An antibody Fv against the CRISPR-associated protein Cas6/Cmx6

The surface covered by this antibody was a patch of loops and neighbouring beta strands, bearing charged, polar and hydrophobic side chains. It belonged to the type I-MYXAN CRISPR-associated protein Cas6/Cmx6 from an unclassified Nostoc, and the sequence used may represent only one domain. All structures and binding effects described here were computed rather than measured, and may be mistaken.

Target sequence: MDLIFNLIGETVPLDHGHELFSAIAHFEPELHKLNTVGIHTIVGIPKEGVIQLTKNSRLRIRLPVDQVRLVYPLAGKSLKIGKHTIRLGIPEIYLLEPAERLRSRIVIIQGYQEPGC

Starting antibody: VH: DVQLQESGPSLVKPSQTLSLTCSVTGDSISGDTWSWIRKFPGNRLEYMGYVSVSGNAYYNPSLKSRISITRDTSKNQYYLDLNSVTTEDTATYYCANRDLEYWGQGTLVTVSA VL: DIVLTQSPATLSVTPGNSVSLSCRASQSVYDNLHWYQQKSHESPRLLIKYASRRMSGIPSRFSGSGSGTDFTLSINSVETEDFGMYFCQQDLSDPDTFGGGTKLEIK

Predicted starting complex, target first:
């Protein structure tokens, strides 16, 4: 399933995958131990070493239904991604269609899976 | 429950600036992103732009530098200014929230000499 | 910009019959596709969010399906109040774009 958070903030680093994962794992350290959670990089307008966020910039996290409790508490939290700060809204929940689930067996993790993050 | 209402002139002359106000009730505008959309004769919808929670704006590139979207949180209103209008800017203008779930009733603006 | 192509442009139907409206995206929008109804003299009404999630108060005869580039709005047993314009809209990337619409009219 996907949890899709709207973002409140101005920018993230142009290359933010590692720092994004680390910021999320700060609130839920269990994520360092999992290989079932995919965190999509944040899309926006590239400018001078940053990505400028738009109303359509979102944080999308793909995970098994039984692991939602690990990520849902991010709602309302602020994430520090390098020198940038974003705040998460209340997520929308999207259950994958059967065909999408088959195509989506590949979990995309943009951060690091390291002990002690 | 959030309600939006457009207001402004229904007739604007070519080369002038089209200025509209969206009044929002039922929620504070300071906590969300607010949109302007227009519908041309012939049922084509165009997303025009928004003002964000920080007061920054995004504008559709199709409008080039003609558009300005601003807000006044003390009045719970946000605004559209479209410069140098032509008859091609004749449309029904809508204000809406971030996800386009709540829409104003729309206001028809005719650009005519 | 992501182009959304709706077909057919006009769909004539006798009340009681079922119909399907198509929306195709020029590139994948995942599930970020939404459906609106607009009747004469009214504002657009959000029917379906995220391809398949029916909004509160929308009759169960409306359903949405698809992902990626091909999306369908289905109306099972069309009622007379269903006639009007139907638009798809994507918000995966800026700017938001809308399909050209399908006019649903009485046969």
């Amino acid at each position: 399933m996907d949890l899709i958070f709207n973002l409140i903030g101005e920018t993230v680093p142009l290359d933010h995958g590692h720092e994004l994962f680390s910021a999320i794992a700060h609130f839920e350290p269990e994520l360092h131990k999992l290989n079932t959670v995919g965190i999509h990089t944040i899309v926006g307008i590239p400018k001078e070493g940053v990505i400028q966020l738009t109303k359509n910039s979102r944080l999308r996290i793909r995970l098994p239904v039984d692991q939602v409790r690990l990520v849902y508490p991010l709602a309302g939290k602020s994430l520090k991604i390098g020198k940038h700060t974003i705040r998460l809204g209340i997520p929308e929940i999207y259950l994958l269609e059967p065909a999408e689930r088959l195509r989506s067996r590949i979990v995309i993790i943009q951060g690091y899976q390291e002990p002690g993050c | 429950d959030v309600q939006l209402q457009e207001s402004g002139p229904s007739l604007v002359k070519p080369s002038q600036t089209l200025s509209l106000t969206c009044s929002v009730t039922g929620d504070s505008i300071s906590g969300d992103t607010w949109s302007w959309i227009r519908k041309f004769p012939g049922n084509r919808l165009e997303y025009m732009g928004y003002v964000s929670v920080s007061g920054n704006a995004y504008y559709n590139p199709s409008l080039k530098s003609r558009i300005s979207i601003t807000r006044d949180t003390s009045k719970n209103q946000y605004y559209l200014d479209l410069n140098s209008v032509t008859t091609e800017d004749t449309a029904t203008y809508y204000c809406a929230n971030r996800d386009l779930e709540y829409w104003g009733q729309g206001t028809l603006v005719t650009v005519s000499a | 910009d992501i182009v959304l192509t709706q077909s057919p442009a006009t769909l004539s139907v006798t009340p009681g019959n079922s119909v399907s409206l198509s929306c195709r995206a020029s590139q994948s929008v995942y599930d970020n596709l939404h459906w609106y109804q607009q009747k004469s003299h009214e504002s657009p009404r959000l029917l379906i969010k995220y391809a398949s999630r029916r909004m509160s108060g929308i009759p169960s005869r409306f359903s949405g399906s698809g992902s990626g580039t091909d999306f369908t709005l289905s109306i099972n047993s069309v009622e007379t109040e269903d006639f009007g314009m139907y638009f798809c809209q994507q918000d995966l990337s800026d700017p938001d774009t809308f399909g050209g619409g399908t006019k649903l009219e009485i046969k």

Residues are numbered sequentially along each chain, not by an antibody convention. In the starting model, the target loop containing Thr54, Lys55, Asn56 and Arg58 lay against both antibody chains. Heavy-chain CDR-H2 also reached target Glu10 and Ile45, while light-chain CDR-L1 and CDR-L2 met the strand residues Arg60, Glu92 and Tyr94. Each mutant was made from the best design so far and compared with it.

The first mutant changed heavy-chain Arg98 to Val and light-chain Asn32 to Gln. It was predicted to bind more weakly. Arg98, in CDR-H3, had lain against target Asn6 and Lys55 and hydrogen bonded to the Lys55 backbone; the short valine kept only the packing with Lys55. Gln32, in CDR-L1, remained at the margin of target Arg58. Elsewhere, light-chain Asp91 lost its salt bridge to Arg58 and light-chain Asp31 came close to the like-charged target Glu92. These effects may have outweighed a new hydrogen bond from light-chain Tyr30 to target Asp2.

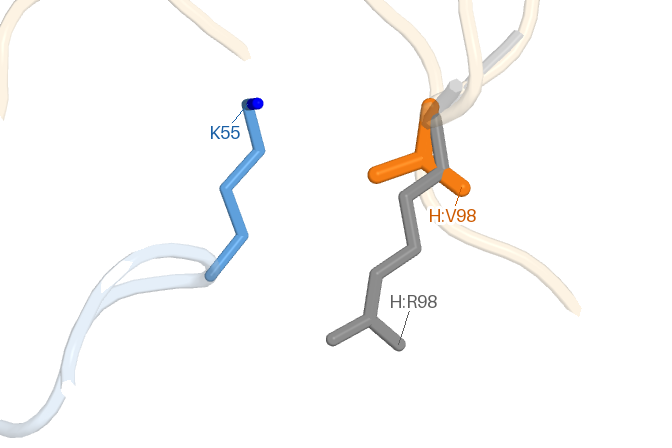
Heavy-chain Arg98 to Val beside target Lys55, with the old binder overlaid on the new pose; in close-ups the old side chain is gray, the new one orange and target residues blue. Dashes in these pictures mark polar contacts in a single prediction; the text follows the consensus of the predictions, so the two can differ.

Changing light-chain Tyr30 to Phe and Ser93 to Ala left predicted affinity about the same. Tyr30 had only grazed target Arg60, and phenylalanine similarly grazed Arg105. In CDR-L3, residue 93 lost a backbone hydrogen bond to target Asn56, perhaps offset by a new bond between light-chain Tyr50 and target Arg58. The starting design was retained.

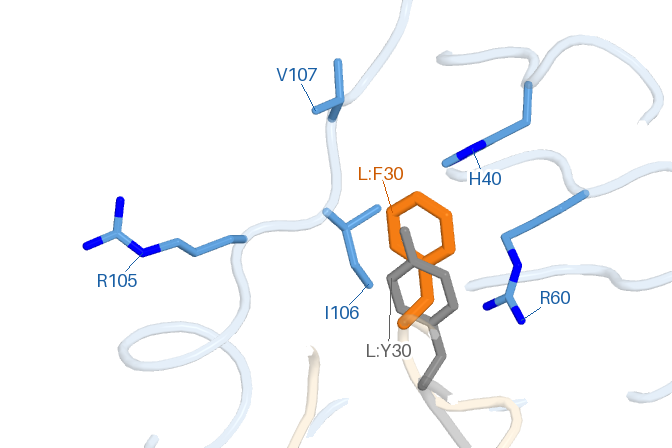
Light-chain Tyr30 to Phe, with target His40, Arg60 and Arg105.

With heavy-chain Asn56 to Met and light-chain Asp91 to Gly, predicted binding was much weaker, and the antibody could not be placed reliably on the target. Asn56 had hydrogen bonded to target Glu10, while Asp91, in CDR-L3, had held target Arg58 through a salt bridge and a backbone hydrogen bond. Glycine offers no charge and makes a loop more flexible, a plausible cost, although the methionine may also have contributed.

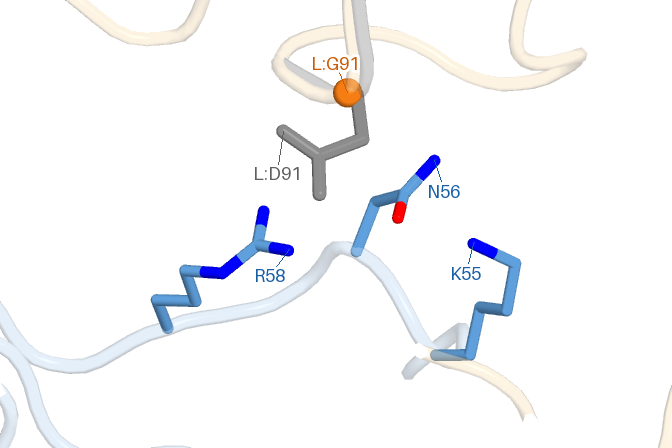
Light-chain Asp91 to Gly, overlaid on the earlier pose near target Lys55, Asn56 and Arg58.

The next mutant combined heavy-chain Tyr58 to Phe with light-chain Asn32 to Arg, Tyr50 to Trp and Asp94 to Gly. Predicted affinity decreased sharply, and no dependable complex emerged. Glycine removed the CDR-L3 side chain that had hydrogen bonded to target Thr54 and Asn56, and arginine brought positive charge near target Arg58 and Arg60. The aromatic changes altered rings that had rested on target Ile45 and Glu92, so several causes were possible.

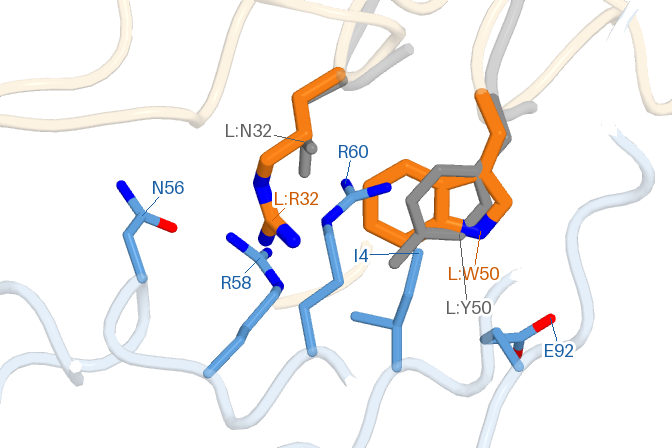
Light-chain Asn32 to Arg and Tyr50 to Trp, overlaid on the earlier pose near target Arg58, Arg60 and Glu92.

A mutant carrying heavy-chain Arg98 to Lys and light-chain Asp31 to Asn was predicted to bind more tightly. Lys98 still lay against target Lys55 but, like the earlier valine, lacked the Asn6 contact and the backbone hydrogen bond. Asn31, in CDR-L1, stayed against target Tyr94 and gave up the salt bridge to Arg60. The contacts did not explain the gain, but they showed that these lost interactions were dispensable in this setting. Both changes were carried forward.

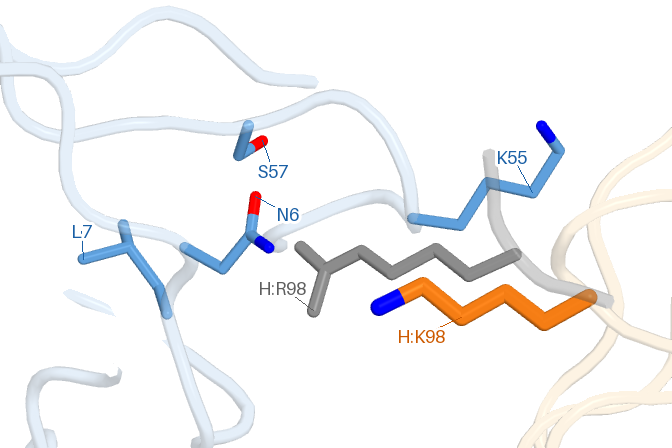
Heavy-chain Arg98 to Lys, with target Asn6, Leu7, Lys55 and Ser57.

When heavy-chain Ala57 to Tyr was paired with light-chain Asp94 to Leu, the modelled interface deteriorated severely, leaving the antibody's position uncertain. Leucine is close to aspartate in size but cannot accept hydrogen bonds from target Thr54 and Asn56. The bulky tyrosine might also have crowded CDR-H2, where alanine had just brushed target Gln52.

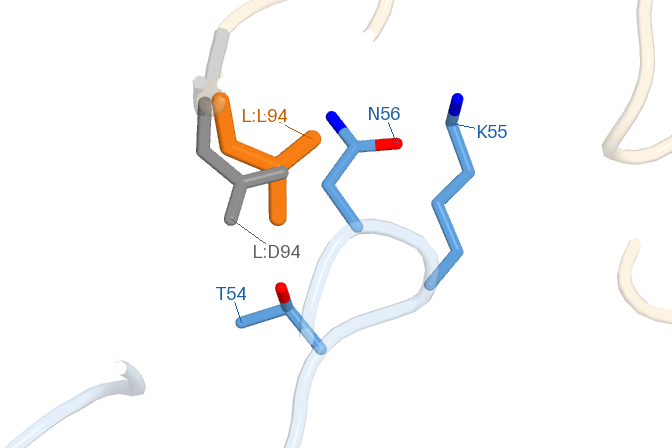
Light-chain Asp94 to Leu, overlaid on the earlier pose near target Thr54, Lys55 and Asn56.

Light-chain Asp94 to Leu was then combined with light-chain Arg53 to Thr. This mutant was expected to be a much weaker binder, again without a trustworthy pose. Arg53, in CDR-L2, had formed a salt bridge with target Glu92 that a short, neutral threonine could not supply. The recurrence of the result with a different partner change pointed toward the loss of Asp94, without isolating it.

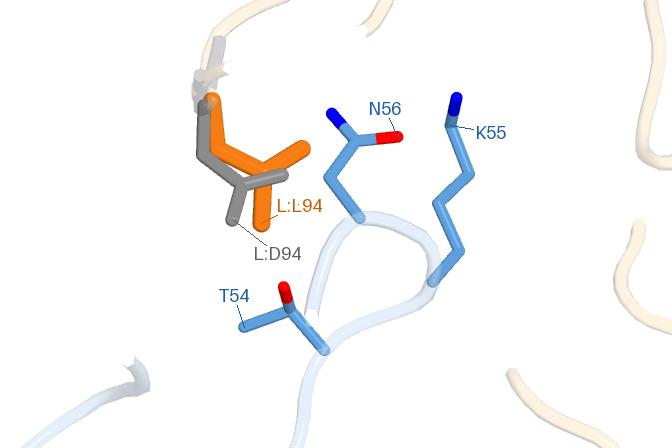
Target Thr54, Lys55 and Asn56 around light-chain Asp94 to Leu, overlaid on the earlier pose.

Changing heavy-chain Thr33 to Gln and light-chain Tyr30 to Trp decreased predicted affinity. Glutamine, in CDR-H1, met target Lys55 as threonine had. Tyr30 had by now settled against target Arg60 and Tyr94, whereas tryptophan lay against His40 and Arg60. The larger ring may have fitted the strand surface less well, and both changes were dropped.

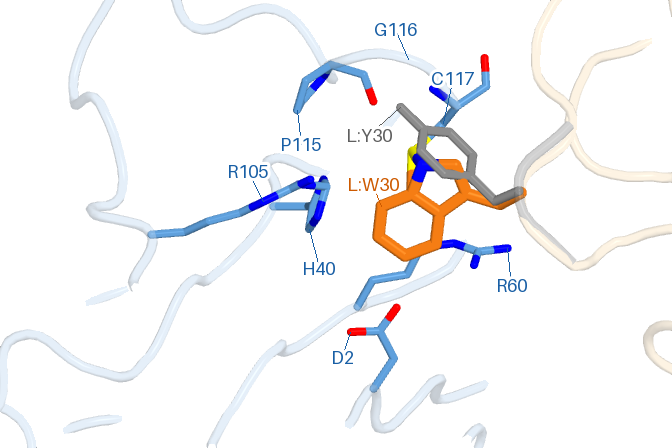
Light-chain Tyr30 to Trp near target His40 and Arg60, with the old binder overlaid on the new pose.

Heavy-chain Ser54 to Val and Asn56 to Thr were introduced together with light-chain Asn32 to Ser and Leu92 to Ile. The modelled interface improved. CDR-H2 gave up its hydrogen bonds to target Glu10, with Val54 now resting against that residue and Thr56 only skirting it. Ser32 remained peripheral, but Ile92 fitted against target Arg58, which leucine had scarcely reached. Light-chain Tyr30 also gained a hydrogen bond to target Arg60. Charged side chains have nonpolar stems, and closer packing along those stems may have helped, although no single change could be credited. This mutant became the best design so far.

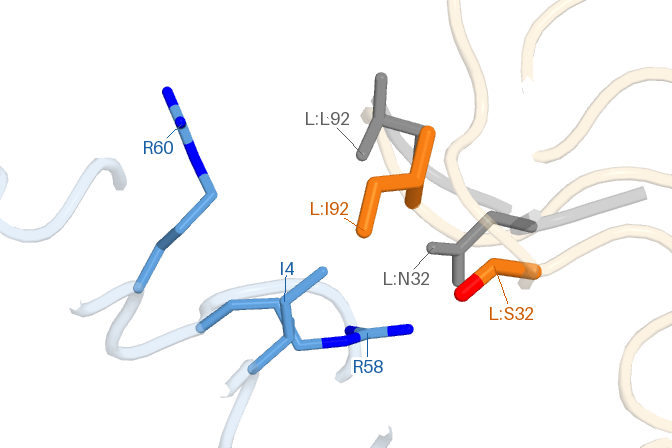
Light-chain Leu92 to Ile and Asn32 to Ser, with target Ile4, Arg58 and Arg60.

For heavy-chain Tyr58 to Asp with heavy-chain Lys98 to Asn, predicted binding was far weaker. The tyrosine ring had covered target Ile45, and the lysine had lain against target Lys55. The shorter polar replacements made only glancing contacts, and light-chain Ile92 no longer packed against target Arg58. Loss of nonpolar contact was a likely explanation.

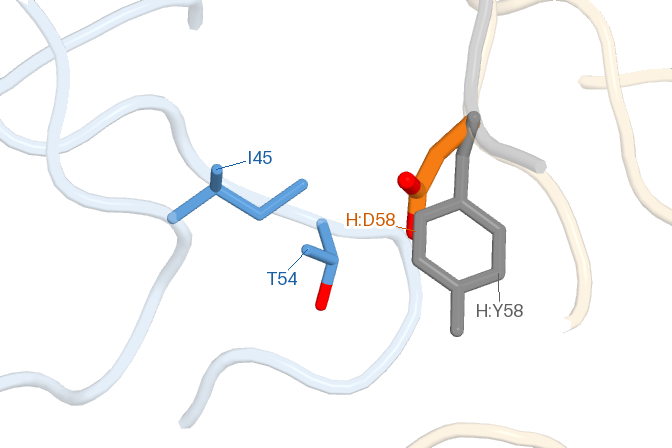
Heavy-chain Tyr58 to Asp, with target Ile45 and Thr54.

Changing light-chain Ile92 to Lys and Ser93 to Gly greatly decreased predicted affinity and left the binding geometry unresolved. Lysine put a positive charge where isoleucine had met the positive target Arg58. Ser93 had made little contact with target Asn56, but glycine may have loosened CDR-L3 between its interacting aspartates.

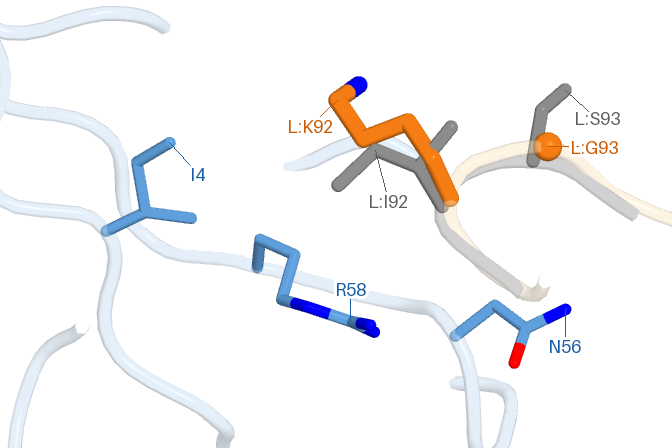
Light-chain Ile92 to Lys and Ser93 to Gly, overlaid on the earlier pose near target Ile4, Asn56 and Arg58.

The mutant with light-chain Ser28 to Arg and Asp91 to Glu was predicted to bind much more weakly. Ser28 had sat at the edge of the interface in CDR-L1; arginine reached a salt bridge with target Glu100 but also approached target Arg60 and Arg62. Glu91 kept the backbone hydrogen bond to target Arg58, yet its longer side chain paired with Lys55 instead. Packing was lost between light-chain Ile92 and Arg58, and between heavy-chain Tyr50 and target Thr54. The placement of a charge therefore seemed to matter as well as its sign.

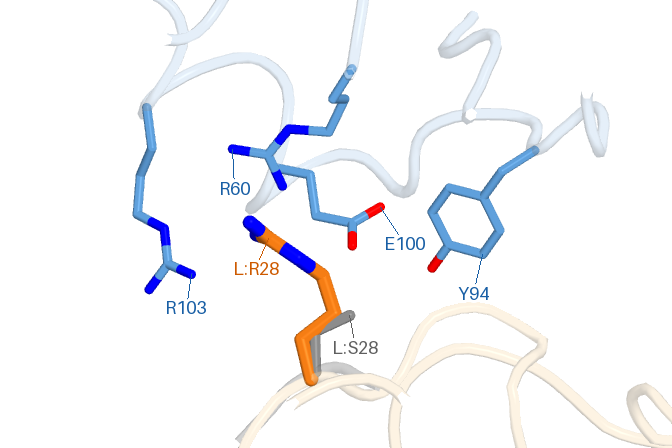
Light-chain Ser28 to Arg, with target Arg60, Tyr94, Glu100 and Arg103.

Light-chain Tyr30 to Thr together with Asp96 to His made the modelled interface deteriorate greatly, and no convincing arrangement was found. Tyr30 had spanned target Ile4, Arg60 and Tyr94, a reach that threonine lacks. Asp96, in CDR-L3, had formed a salt bridge with target Lys55 and a hydrogen bond with Asn56, and histidine could not supply the negative charge. Either loss might have been responsible.

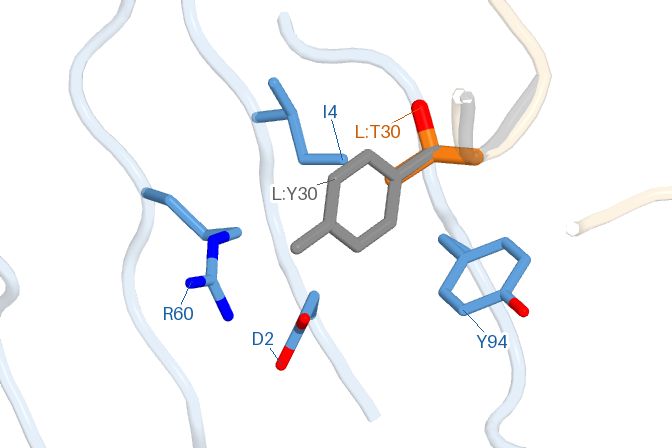
Light-chain Tyr30 to Thr, overlaid on the earlier pose near target Asp2, Ile4, Arg60 and Tyr94.

With heavy-chain Lys98 to Glu and light-chain Ser32 to Asp, the antibody was expected to be a far weaker binder. Glu98 hardly met target Lys55 despite their opposite charges. Asp32 did form salt bridges with target Arg58 and Arg60, but the antibody shifted, and light-chain Tyr30 lost its contacts with target Ile4 and Tyr94 and its hydrogen bond to Arg60. The new ion pairs apparently did not compensate for the disturbed fit.

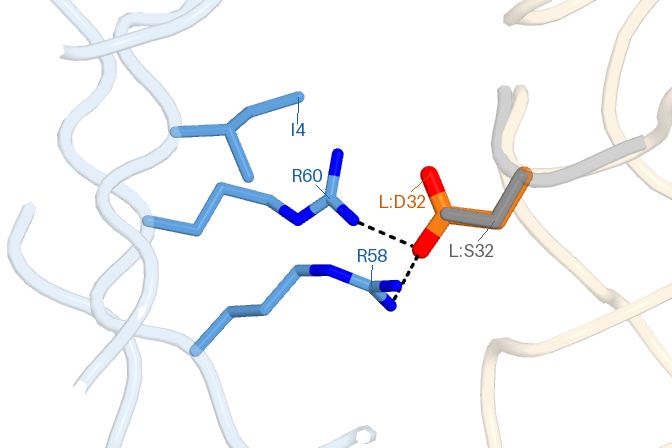
Light-chain Ser32 to Asp near target Ile4, Arg58 and Arg60, with the old binder overlaid on the new pose.

Heavy-chain Tyr58 to His was combined with light-chain Asp94 to Lys, and predicted affinity decreased steeply. The model gave no reliable placement. Histidine offered target Ile45 a smaller, more polar ring. Lysine replaced the hydrogen-bond acceptor facing target Thr54 and Asn56 with a long, positive donor, probably a poor match for a loop that also carried Lys55.

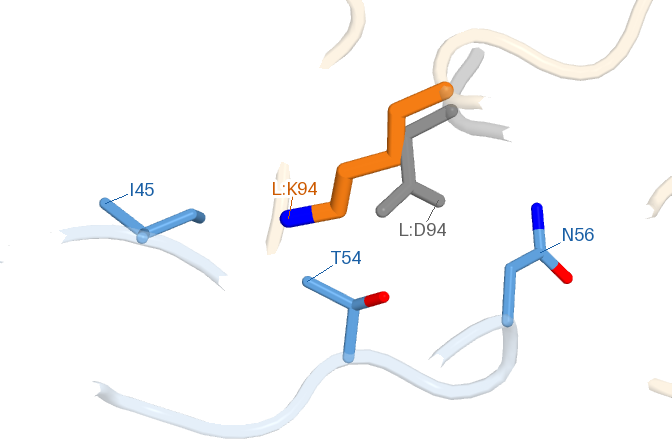
Light-chain Asp94 to Lys, overlaid on the earlier pose near target Ile45, Thr54 and Asn56.

Another mutant changed light-chain Tyr30 to Phe, Ser32 to Asn, Arg53 to Thr and Ile92 to Leu. Predicted binding was much weaker. The antibody shifted, Phe30 left the target Ile4, Arg60 and Tyr94 site, Thr53 lost the salt bridge to target Glu92, and Leu92 no longer lay against target Arg58. New hydrogen bonds from Asn32 to target Arg60, and from heavy-chain Lys98 to target Asn6 and Lys55, were evidently insufficient. Phenylalanine had been tolerated when Tyr30 made little contact, so the value of the hydroxyl may have depended on the surrounding design.

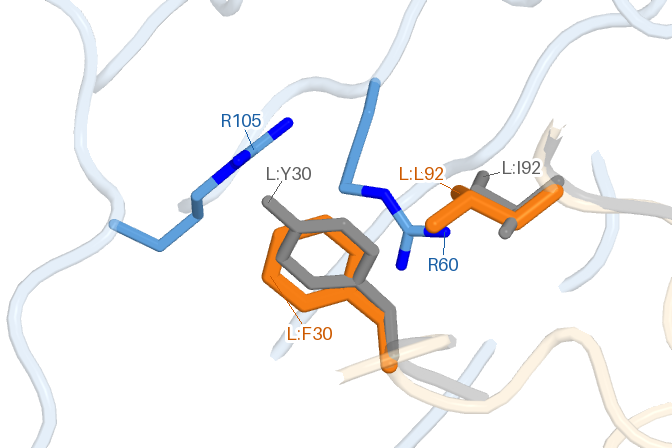
Light-chain Tyr30 to Phe and Ile92 to Leu, with target Arg60 and Arg105 and the old binder overlaid on the new pose.

The combination of heavy-chain Thr56 to Ser with light-chain Tyr30 to His, Arg53 to Thr and Asp94 to Leu was predicted to bind far more weakly and could not be positioned with confidence. Thr56 had contributed little direct contact. The light-chain changes were likelier causes, since they altered the ring on the target strands, the partner of target Glu92 and the acceptor for target Thr54 and Asn56 all at once.

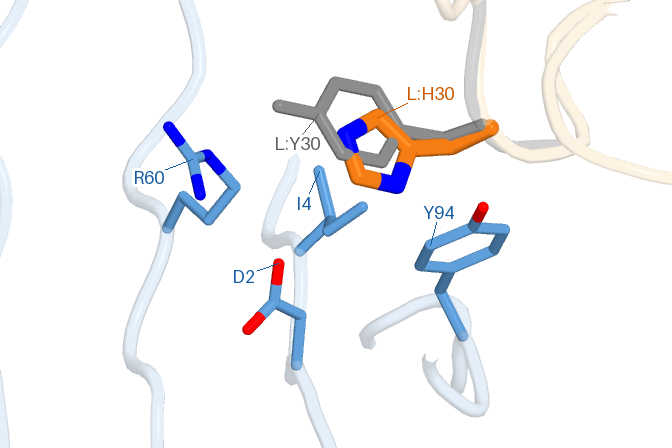
Light-chain Tyr30 to His, overlaid on the earlier pose near target Asp2, Ile4, Arg60 and Tyr94.

On changing light-chain Asp91 to Thr and Asp96 to Tyr, the modelled interface deteriorated badly, with no credible pose remaining. These aspartates had paired with target Arg58 and Lys55, respectively. Both replacements could hydrogen bond, but neither was charged, which probably left the basic target loop without its complement.

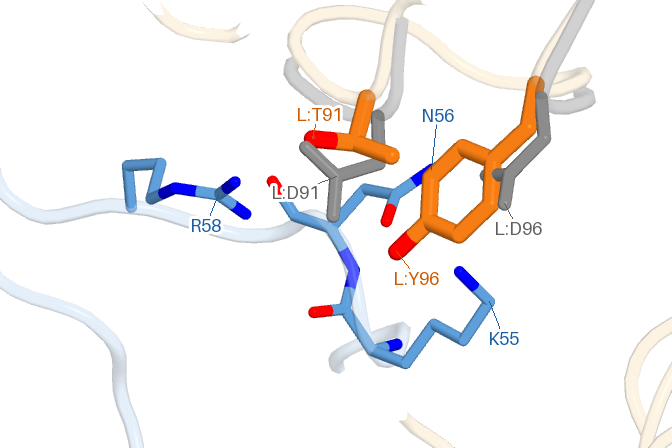
Light-chain Asp91 to Thr and Asp96 to Tyr, overlaid on the earlier pose near target Lys55, Asn56 and Arg58.

The best design overall carried heavy-chain Ser54 to Val, Asn56 to Thr and Arg98 to Lys, with light-chain Asp31 to Asn, Asn32 to Ser and Leu92 to Ile. It was predicted to bind much more tightly than the starting antibody, and its interface was modelled with confidence.

Final antibody: VH: DVQLQESGPSLVKPSQTLSLTCSVTGDSISGDTWSWIRKFPGNRLEYMGYVSVVGTAYYNPSLKSRISITRDTSKNQYYLDLNSVTTEDTATYYCANKDLEYWGQGTLVTVSA VL: DIVLTQSPATLSVTPGNSVSLSCRASQSVYNSLHWYQQKSHESPRLLIKYASRRMSGIPSRFSGSGSGTDFTLSINSVETEDFGMYFCQQDISDPDTFGGGTKLEIK

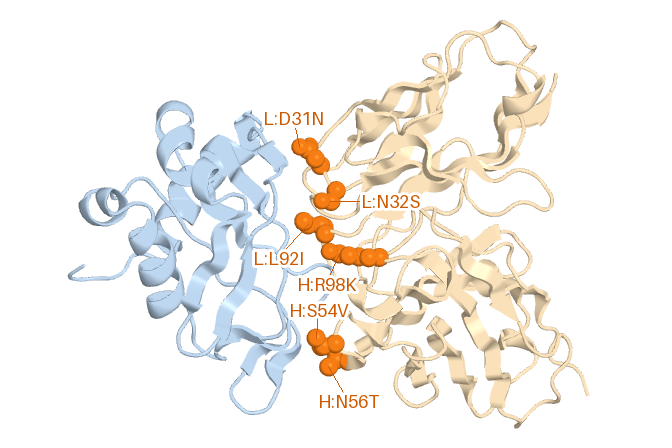
The whole final complex, with the target pale blue, the antibody pale orange and side chains that differ from the start as orange spheres.

The predictions favored an acidic CDR-L3 against the target loop: light-chain Asp91 for Arg58, Asp94 for Thr54 and Asn56, and Asp96 for Lys55 and Asn56. Every mutant that replaced one of these aspartates had much weaker predicted binding, although each also carried other changes. Around this polar core, the models favored close packing, with heavy-chain Tyr47, Tyr50 and Lys98 against target Lys55, heavy-chain Tyr58 over target Ile45, heavy-chain Val54 beside target Glu10 and light-chain Ile92 along target Arg58. On the target strands, they favored light-chain Tyr30 across Ile4, Arg60 and Tyr94, a neutral Asn31 bonded to the Ile93 backbone, a small Ser32, and Tyr50 and Arg53 at Glu92. They argued against removing or lengthening the CDR-L3 aspartates, shrinking the contacting aromatic rings, putting positive charge near target Arg58 and Arg60, and adding salt bridges at the expense of the existing fit.